The target is a bacterial Cupin 2 barrel domain-containing protein.

Target sequence: MSNFQNLEQIVSSLRADESTKNDPIKRTFVFDGEHLTANIGVISDSGNALHTQYDHDELLVIIEGNVKFRVGDEVQDVQKGDLVFIPKATLHGPMLEEGQSFAALSVFAPHFDRAKQNIVWDRDIKKVG

Starting minibinder sequence: SREAAIAENLAELRKIAEKYRKVPDPKGKKVYDLLMKLINAIEGGDIKKNTKKDLLQFHDIMTYFARSGNPKLEALASDAVHVVMILLDLVL

All structures and effects described here are model predictions, and none has been tested in an experiment.

## Round 1: R67K

R67, in the binder's third helix, hydrogen-bonds to the target's T90 and the backbone of its K88, and rests against A89 and T90. With lysine in its place, predicted binding is about the same, so the starting sequence remains the best design so far.

K67 keeps the hydrogen bond to T90 and the contact with A89 but loses the bond to K88. Another long, positively charged hydrogen-bond donor seems able to do most of arginine's job.

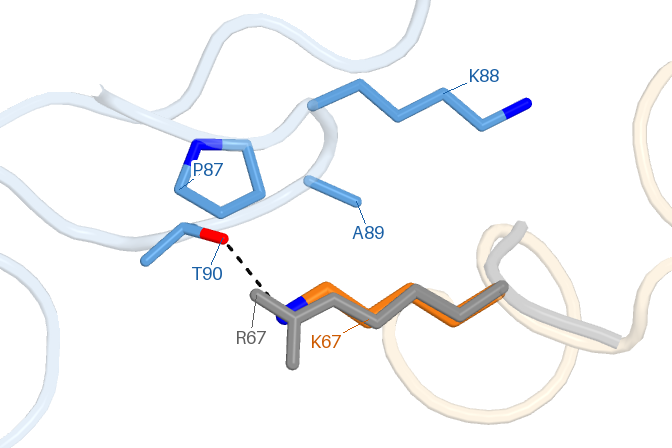
R67K beside target P87, K88, A89 and T90, with the old side chain in gray, the new one in orange and target residues in blue. Here and below, any dashes link polar atoms that lie close in one sampled model; only those that persist from model to model count as bonds in the text.

## Round 2: H59L

H59, also in the third helix, hydrogen-bonds to target Y54 and lies against target V120 and I125. Swapping it for leucine is predicted to improve binding, and H59L is carried forward.

L59 touches I125 and gives up the hydrogen bonds. Binder K52 also loses contact with target K126, and binder M62 with Y54. The contacts alone do not explain the gain, but a nonpolar side chain may suit this hydrophobic patch better than histidine, whose polar ring is costly to remove from water.

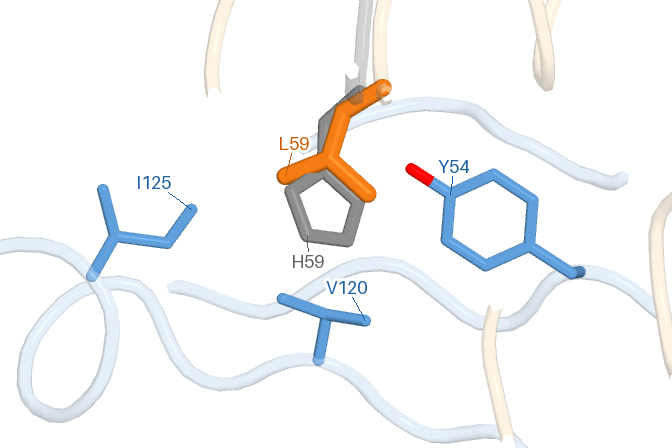
H59L with target Y54, V120 and I125.

## Round 3: L55W

One helical turn earlier, binder L55 nestles against target I125 and V128. This round replaces it with tryptophan. The variant is a far poorer predicted binder than the best design so far, and leucine stays.

No reliable bound arrangement emerges, so the contacts of W55 cannot be described. Its large, rigid rings probably do not fit the space that leucine occupies.

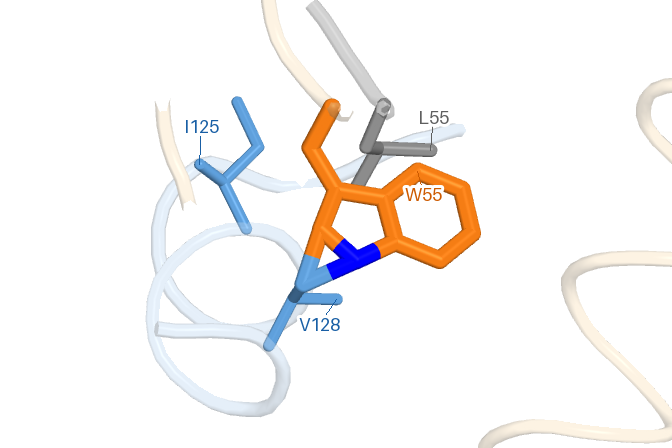
L55W with target I125 and V128.

## Round 4: D79N

In the best design so far, D79 in the fourth helix forms a salt bridge with target K116. Asparagine has nearly the same shape without the charge. Predicted binding is essentially unchanged, and the swap is not kept.

N79 makes no lasting contact with the target. The salt bridge therefore seems to add little, as is common when water competes for both charges.

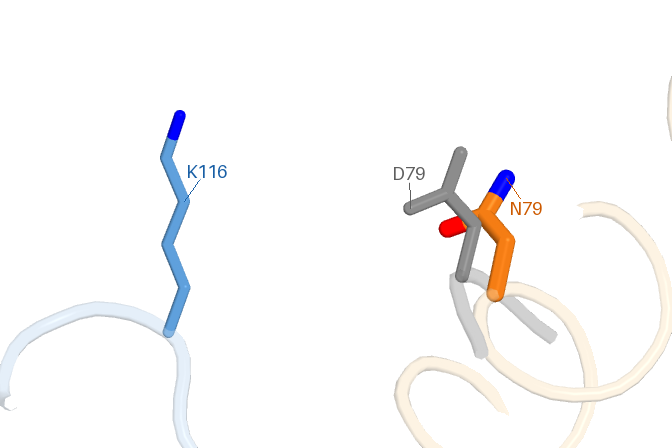
D79N with target K116.

## Round 5: A66L

Binder A66, in the third helix, shares a backbone hydrogen bond with target K88. Enlarging it to leucine is predicted to impair binding severely, so alanine is retained.

The modelled complex is too uncertain to show what L66 touches. A backbone hydrogen bond requires the chains to come close, which may leave room for only a small side chain.

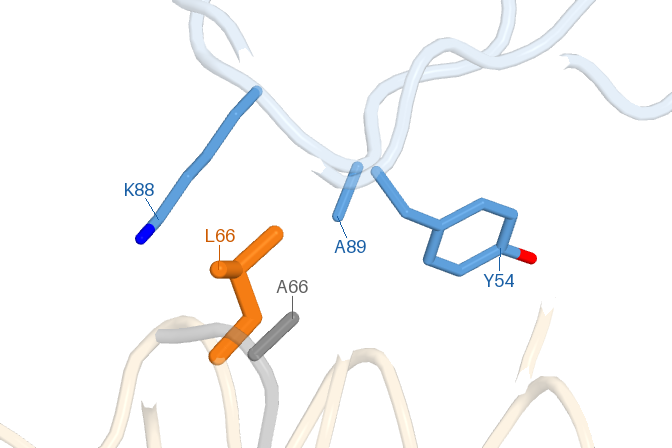
A66L, with the variant laid onto the earlier design's pose, beside target Y54, K88 and A89.

## Round 6: E74R

E74, in the binder's fourth helix, forms a salt bridge with target K88, and arginine reverses its charge. The variant is predicted to bind about as well as the best design so far, which keeps E74.

R74 puts a positive charge near the positive K88, replacing an attraction with a likely repulsion. The contacts do not show why this is tolerated. Arginine's long reach and spread-out charge may soften the penalty.

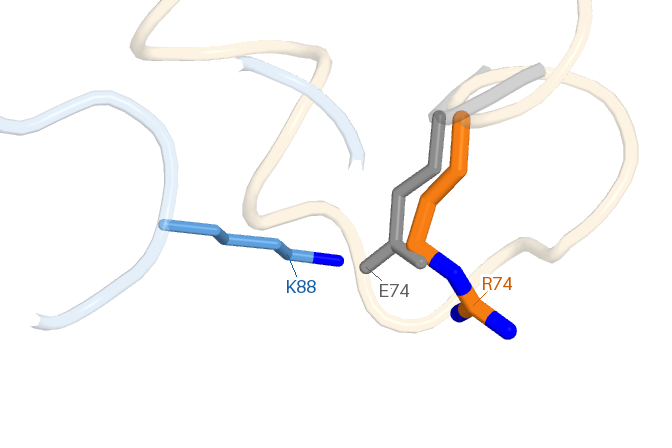
E74R with target K88.

## Round 7: L59I

The leucine introduced at binder position 59 leans on target I125. Here it becomes its isomer, isoleucine. The swap is predicted to diminish binding, and L59 stays.

I59 only grazes target Y54. Binder S78 loses its hydrogen bonds to target D55 and N118, and binder K52 parts from target V128. Meanwhile, binder A80, L87 and L88 meet target Y54, V128 and D124, respectively. Such widespread changes suggest that the binder has shifted, perhaps because isoleucine branches closer to the backbone and fits the patch differently.

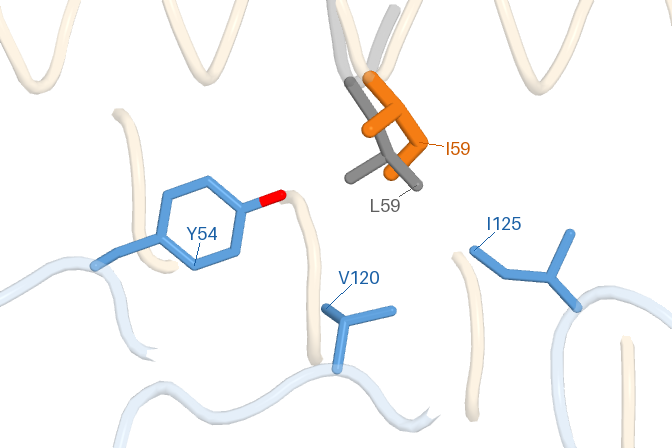
L59I with target Y54, V120 and I125.

## Round 8: V81W

V81, in the binder's fourth helix, sits against target Y54. With tryptophan here, the design is predicted to bind much worse, and the swap is dropped.

The prediction gives no trustworthy placement of this variant on the target. A plausible reason is that valine already fills the gap beside Y54, and a much larger residue holds the surfaces apart.

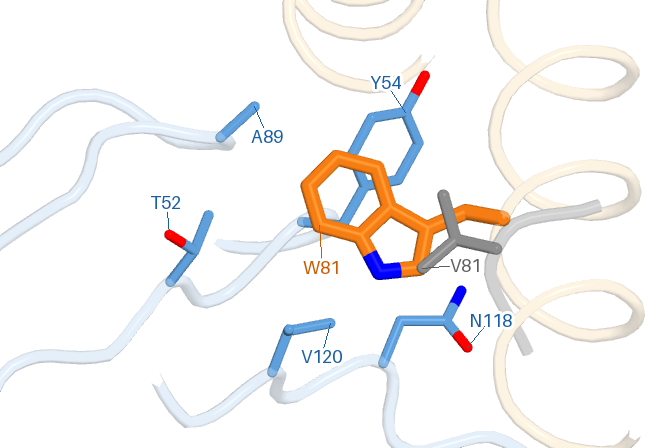
V81W with target T52, Y54, A89, N118 and V120.

## Round 9: K52R

K52, near the start of the binder's third helix, touches target V128. Arginine keeps its positive charge on a longer side chain. This swap is predicted to boost binding, and the best design so far becomes K52R/H59L.

R52 lies along target K126 and V128 and hydrogen-bonds to the backbone of both. Its flat guanidinium group can donate hydrogen bonds in several directions, which probably lets it hold this stretch near the target's C-terminus better than lysine does.

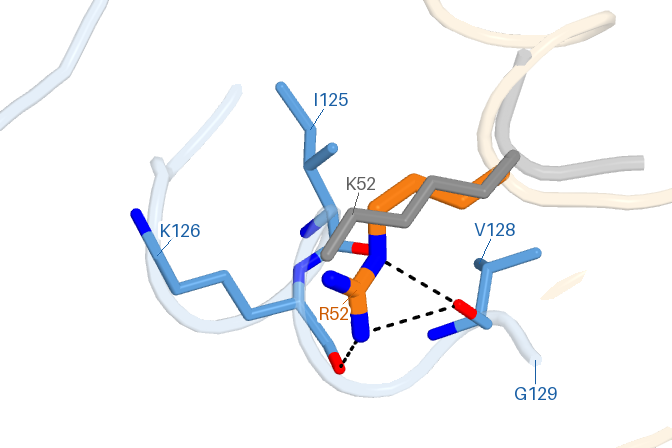
K52R with target I125, K126, V128 and G129.

## Round 10: T63L

Binder T63, in the third helix, is in contact with target A89. Replacing it with the larger, nonpolar leucine gives a much poorer predicted binder, so threonine remains.

L63 still touches A89 and also reaches target Y54, as does binder A66. These added contacts do not account for the loss. Leucine may crowd a closely fitted part of the interface, a reminder that touching more of the target need not mean fitting it better.

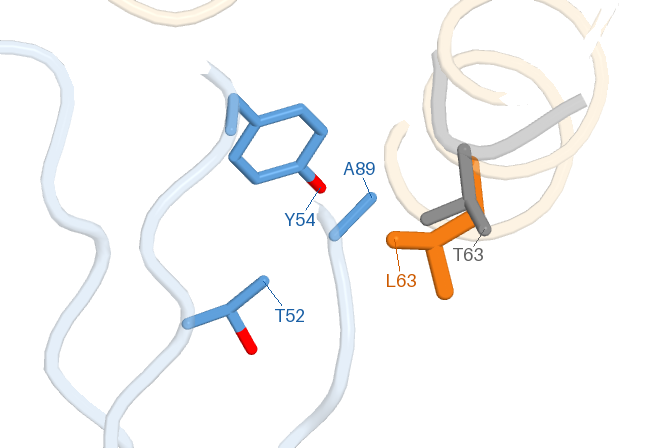
T63L with target T52, Y54 and A89.

## Round 11: T63Y

The same binder threonine, next to target A89, now becomes tyrosine, which carries a hydroxyl on an aromatic ring. The swap is predicted to diminish binding sharply and is set aside.

Y63 keeps the A89 contact, but nearby hydrogen bonds disappear: binder A66 loses its link to target K88, and binder R67 its links to target T90 and the A89 backbone. Leucine and tyrosine differ in chemistry but are both bulkier than threonine, so size is the likeliest shared problem.

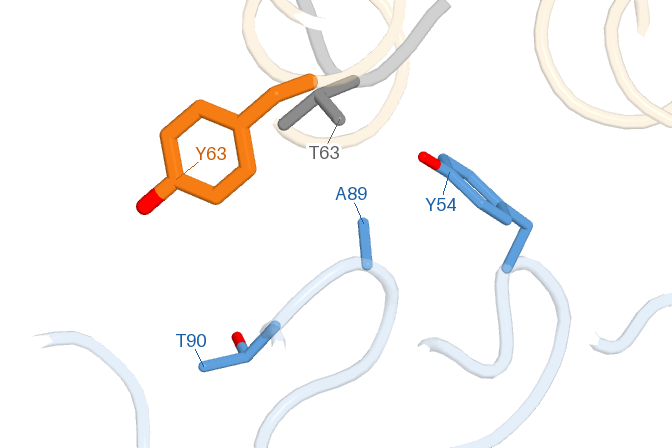
T63Y with target Y54, A89 and T90.

## Round 12: V31A

V31 lies in the binder's second helix and has no persistent contact with the target. Trimming it to alanine leaves predicted binding about where it was, and valine is kept.

A31 does not engage the target either. The position is probably too far from the interface for this modest change to matter.

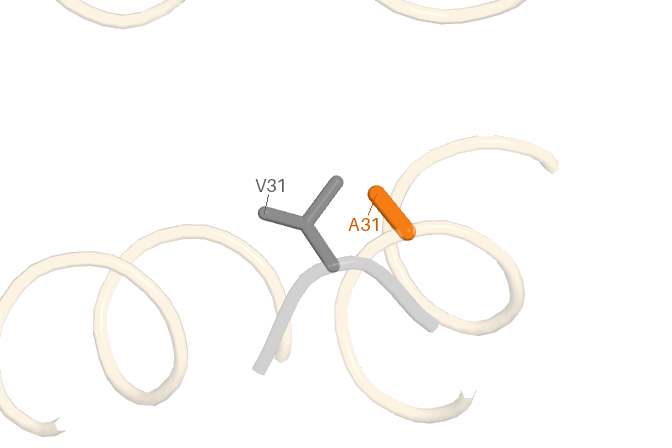
V31A, with no target residue close enough to be drawn.

## Round 13: R67D

In the best design so far, R67 touches target A89 and hydrogen-bonds to its backbone and to target T90. Aspartate puts a short, negative side chain here. The variant is predicted to bind far worse, so R67 stays.

D67 makes no stable contact with the target, and the backbone hydrogen bond between binder A66 and target K88 is lost too. Since lysine is tolerated, the position appears to need a long, positive hydrogen-bond donor. Aspartate changes length, charge and donor ability together, so their roles cannot be separated.

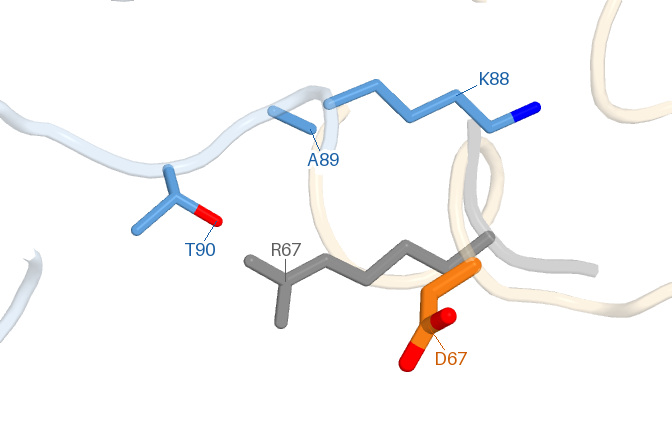
R67D with target K88, A89 and T90.

## Round 14: N50F

N50 sits in the binder loop before the third helix and does not consistently touch the target. With phenylalanine here, the design is a better predicted binder, making N50F/K52R/H59L the best design so far.

F50 itself only brushes target V128. Binder L88 now rests against that valine, while the R52 side chain no longer packs against it. So light a touch from F50 hardly explains the gain, and the effect may be indirect, through a small change in how the binder settles around V128.

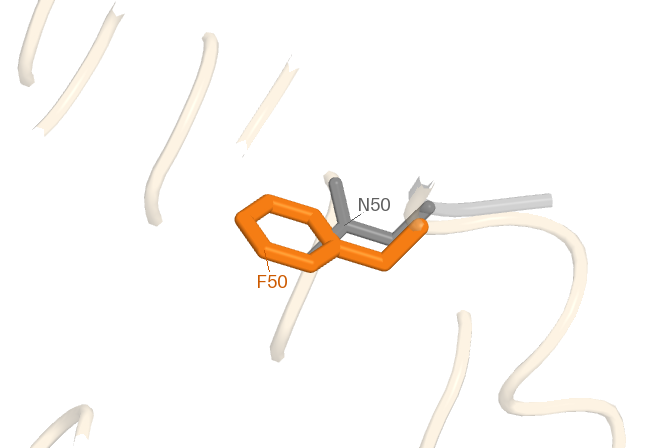
N50F, with no target residue near enough to be drawn.

## Round 15: E74K

Binder E74 still pairs with target K88 in a salt bridge, and this round changes it to lysine. The swap is predicted to impair binding, and glutamate is retained.

K74 brings its positive charge close to K88. New contacts form between binder R52 and target I125 and between binder T63 and target A89, but apparently do not compensate. Repulsion is a likely contributor, though it cannot be the whole explanation, because E74R makes little difference. Lysine's more concentrated charge may matter, as may the swaps adopted since round 6.

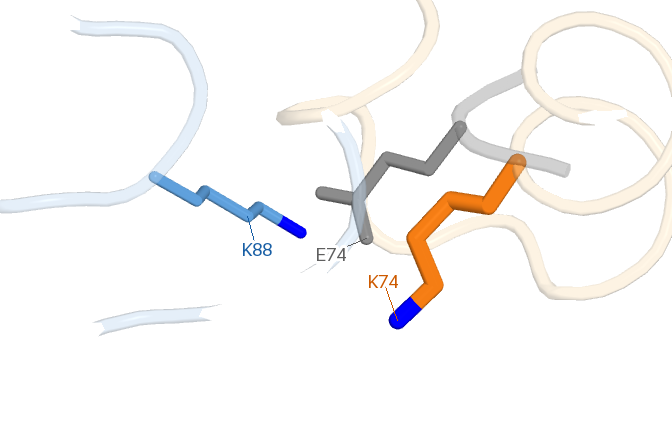
E74K with target K88.

## Round 16: L56I

L56, in the binder's third helix, presses against target I125. Exchanging it for isoleucine has no clear effect on predicted binding, so leucine stays.

I56 makes only glancing contact with I125. Close packing seems less important here than at binder position 59, where the same exchange is predicted to weaken binding.

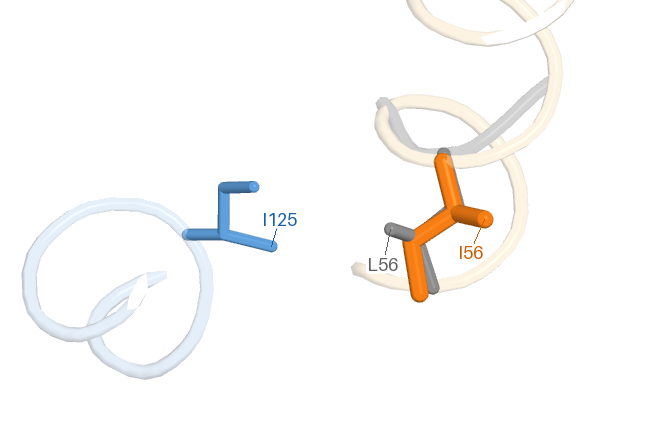
L56I with target I125.

## The final design and what the target favors

The best design overall is N50F/K52R/H59L. It is predicted to bind far better than the starting design, and its interface is modelled with confidence.

Final sequence: SREAAIAENLAELRKIAEKYRKVPDPKGKKVYDLLMKLINAIEGGDIKKFTRKDLLQFLDIMTYFARSGNPKLEALASDAVHVVMILLDLVL

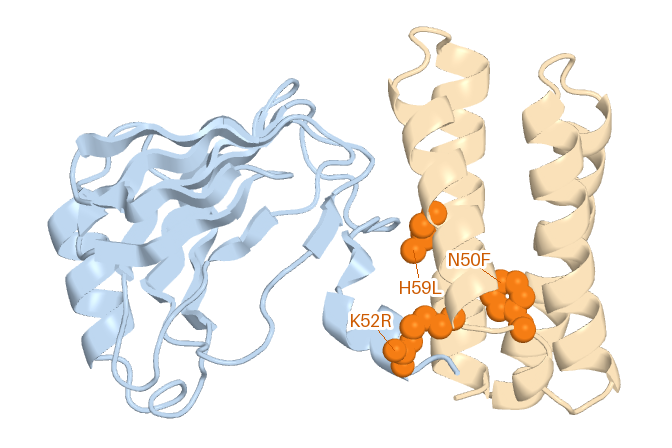
The whole final complex, with the target in pale blue, the binder in pale orange and the side chains changed by N50F/K52R/H59L as orange spheres.

The predictions favor a binder that covers the target's hydrophobic V120, I125 and V128 with well-fitted nonpolar side chains. Binder L55, L56, L59, M85, L88 and L92 provide that cover. Leucine is preferred to histidine or isoleucine at position 59, whereas position 56 also accepts isoleucine. Beside this patch, arginine is favored at binder position 52, where it bonds to the target backbone at K126 and V128. Phenylalanine is favored at binder position 50, for less clear reasons.

At the target's K88 to T90 loop, the predictions favor small residues at binder positions 63 and 66 and a long, positive donor, arginine or lysine, at 67. On the binder's fourth helix, the compact V81 meets target Y54, S78 hydrogen-bonds to target D55, K116 and N118, and H82 also engages K116 and N118, although no swap tests S78 or H82. The salt bridge from binder D79 appears dispensable, while glutamate is a safer choice than lysine at position 74.

The changes to avoid are those with the largest predicted losses: added bulk at binder positions 55, 63, 66 and 81, and a short, acidic side chain at 67.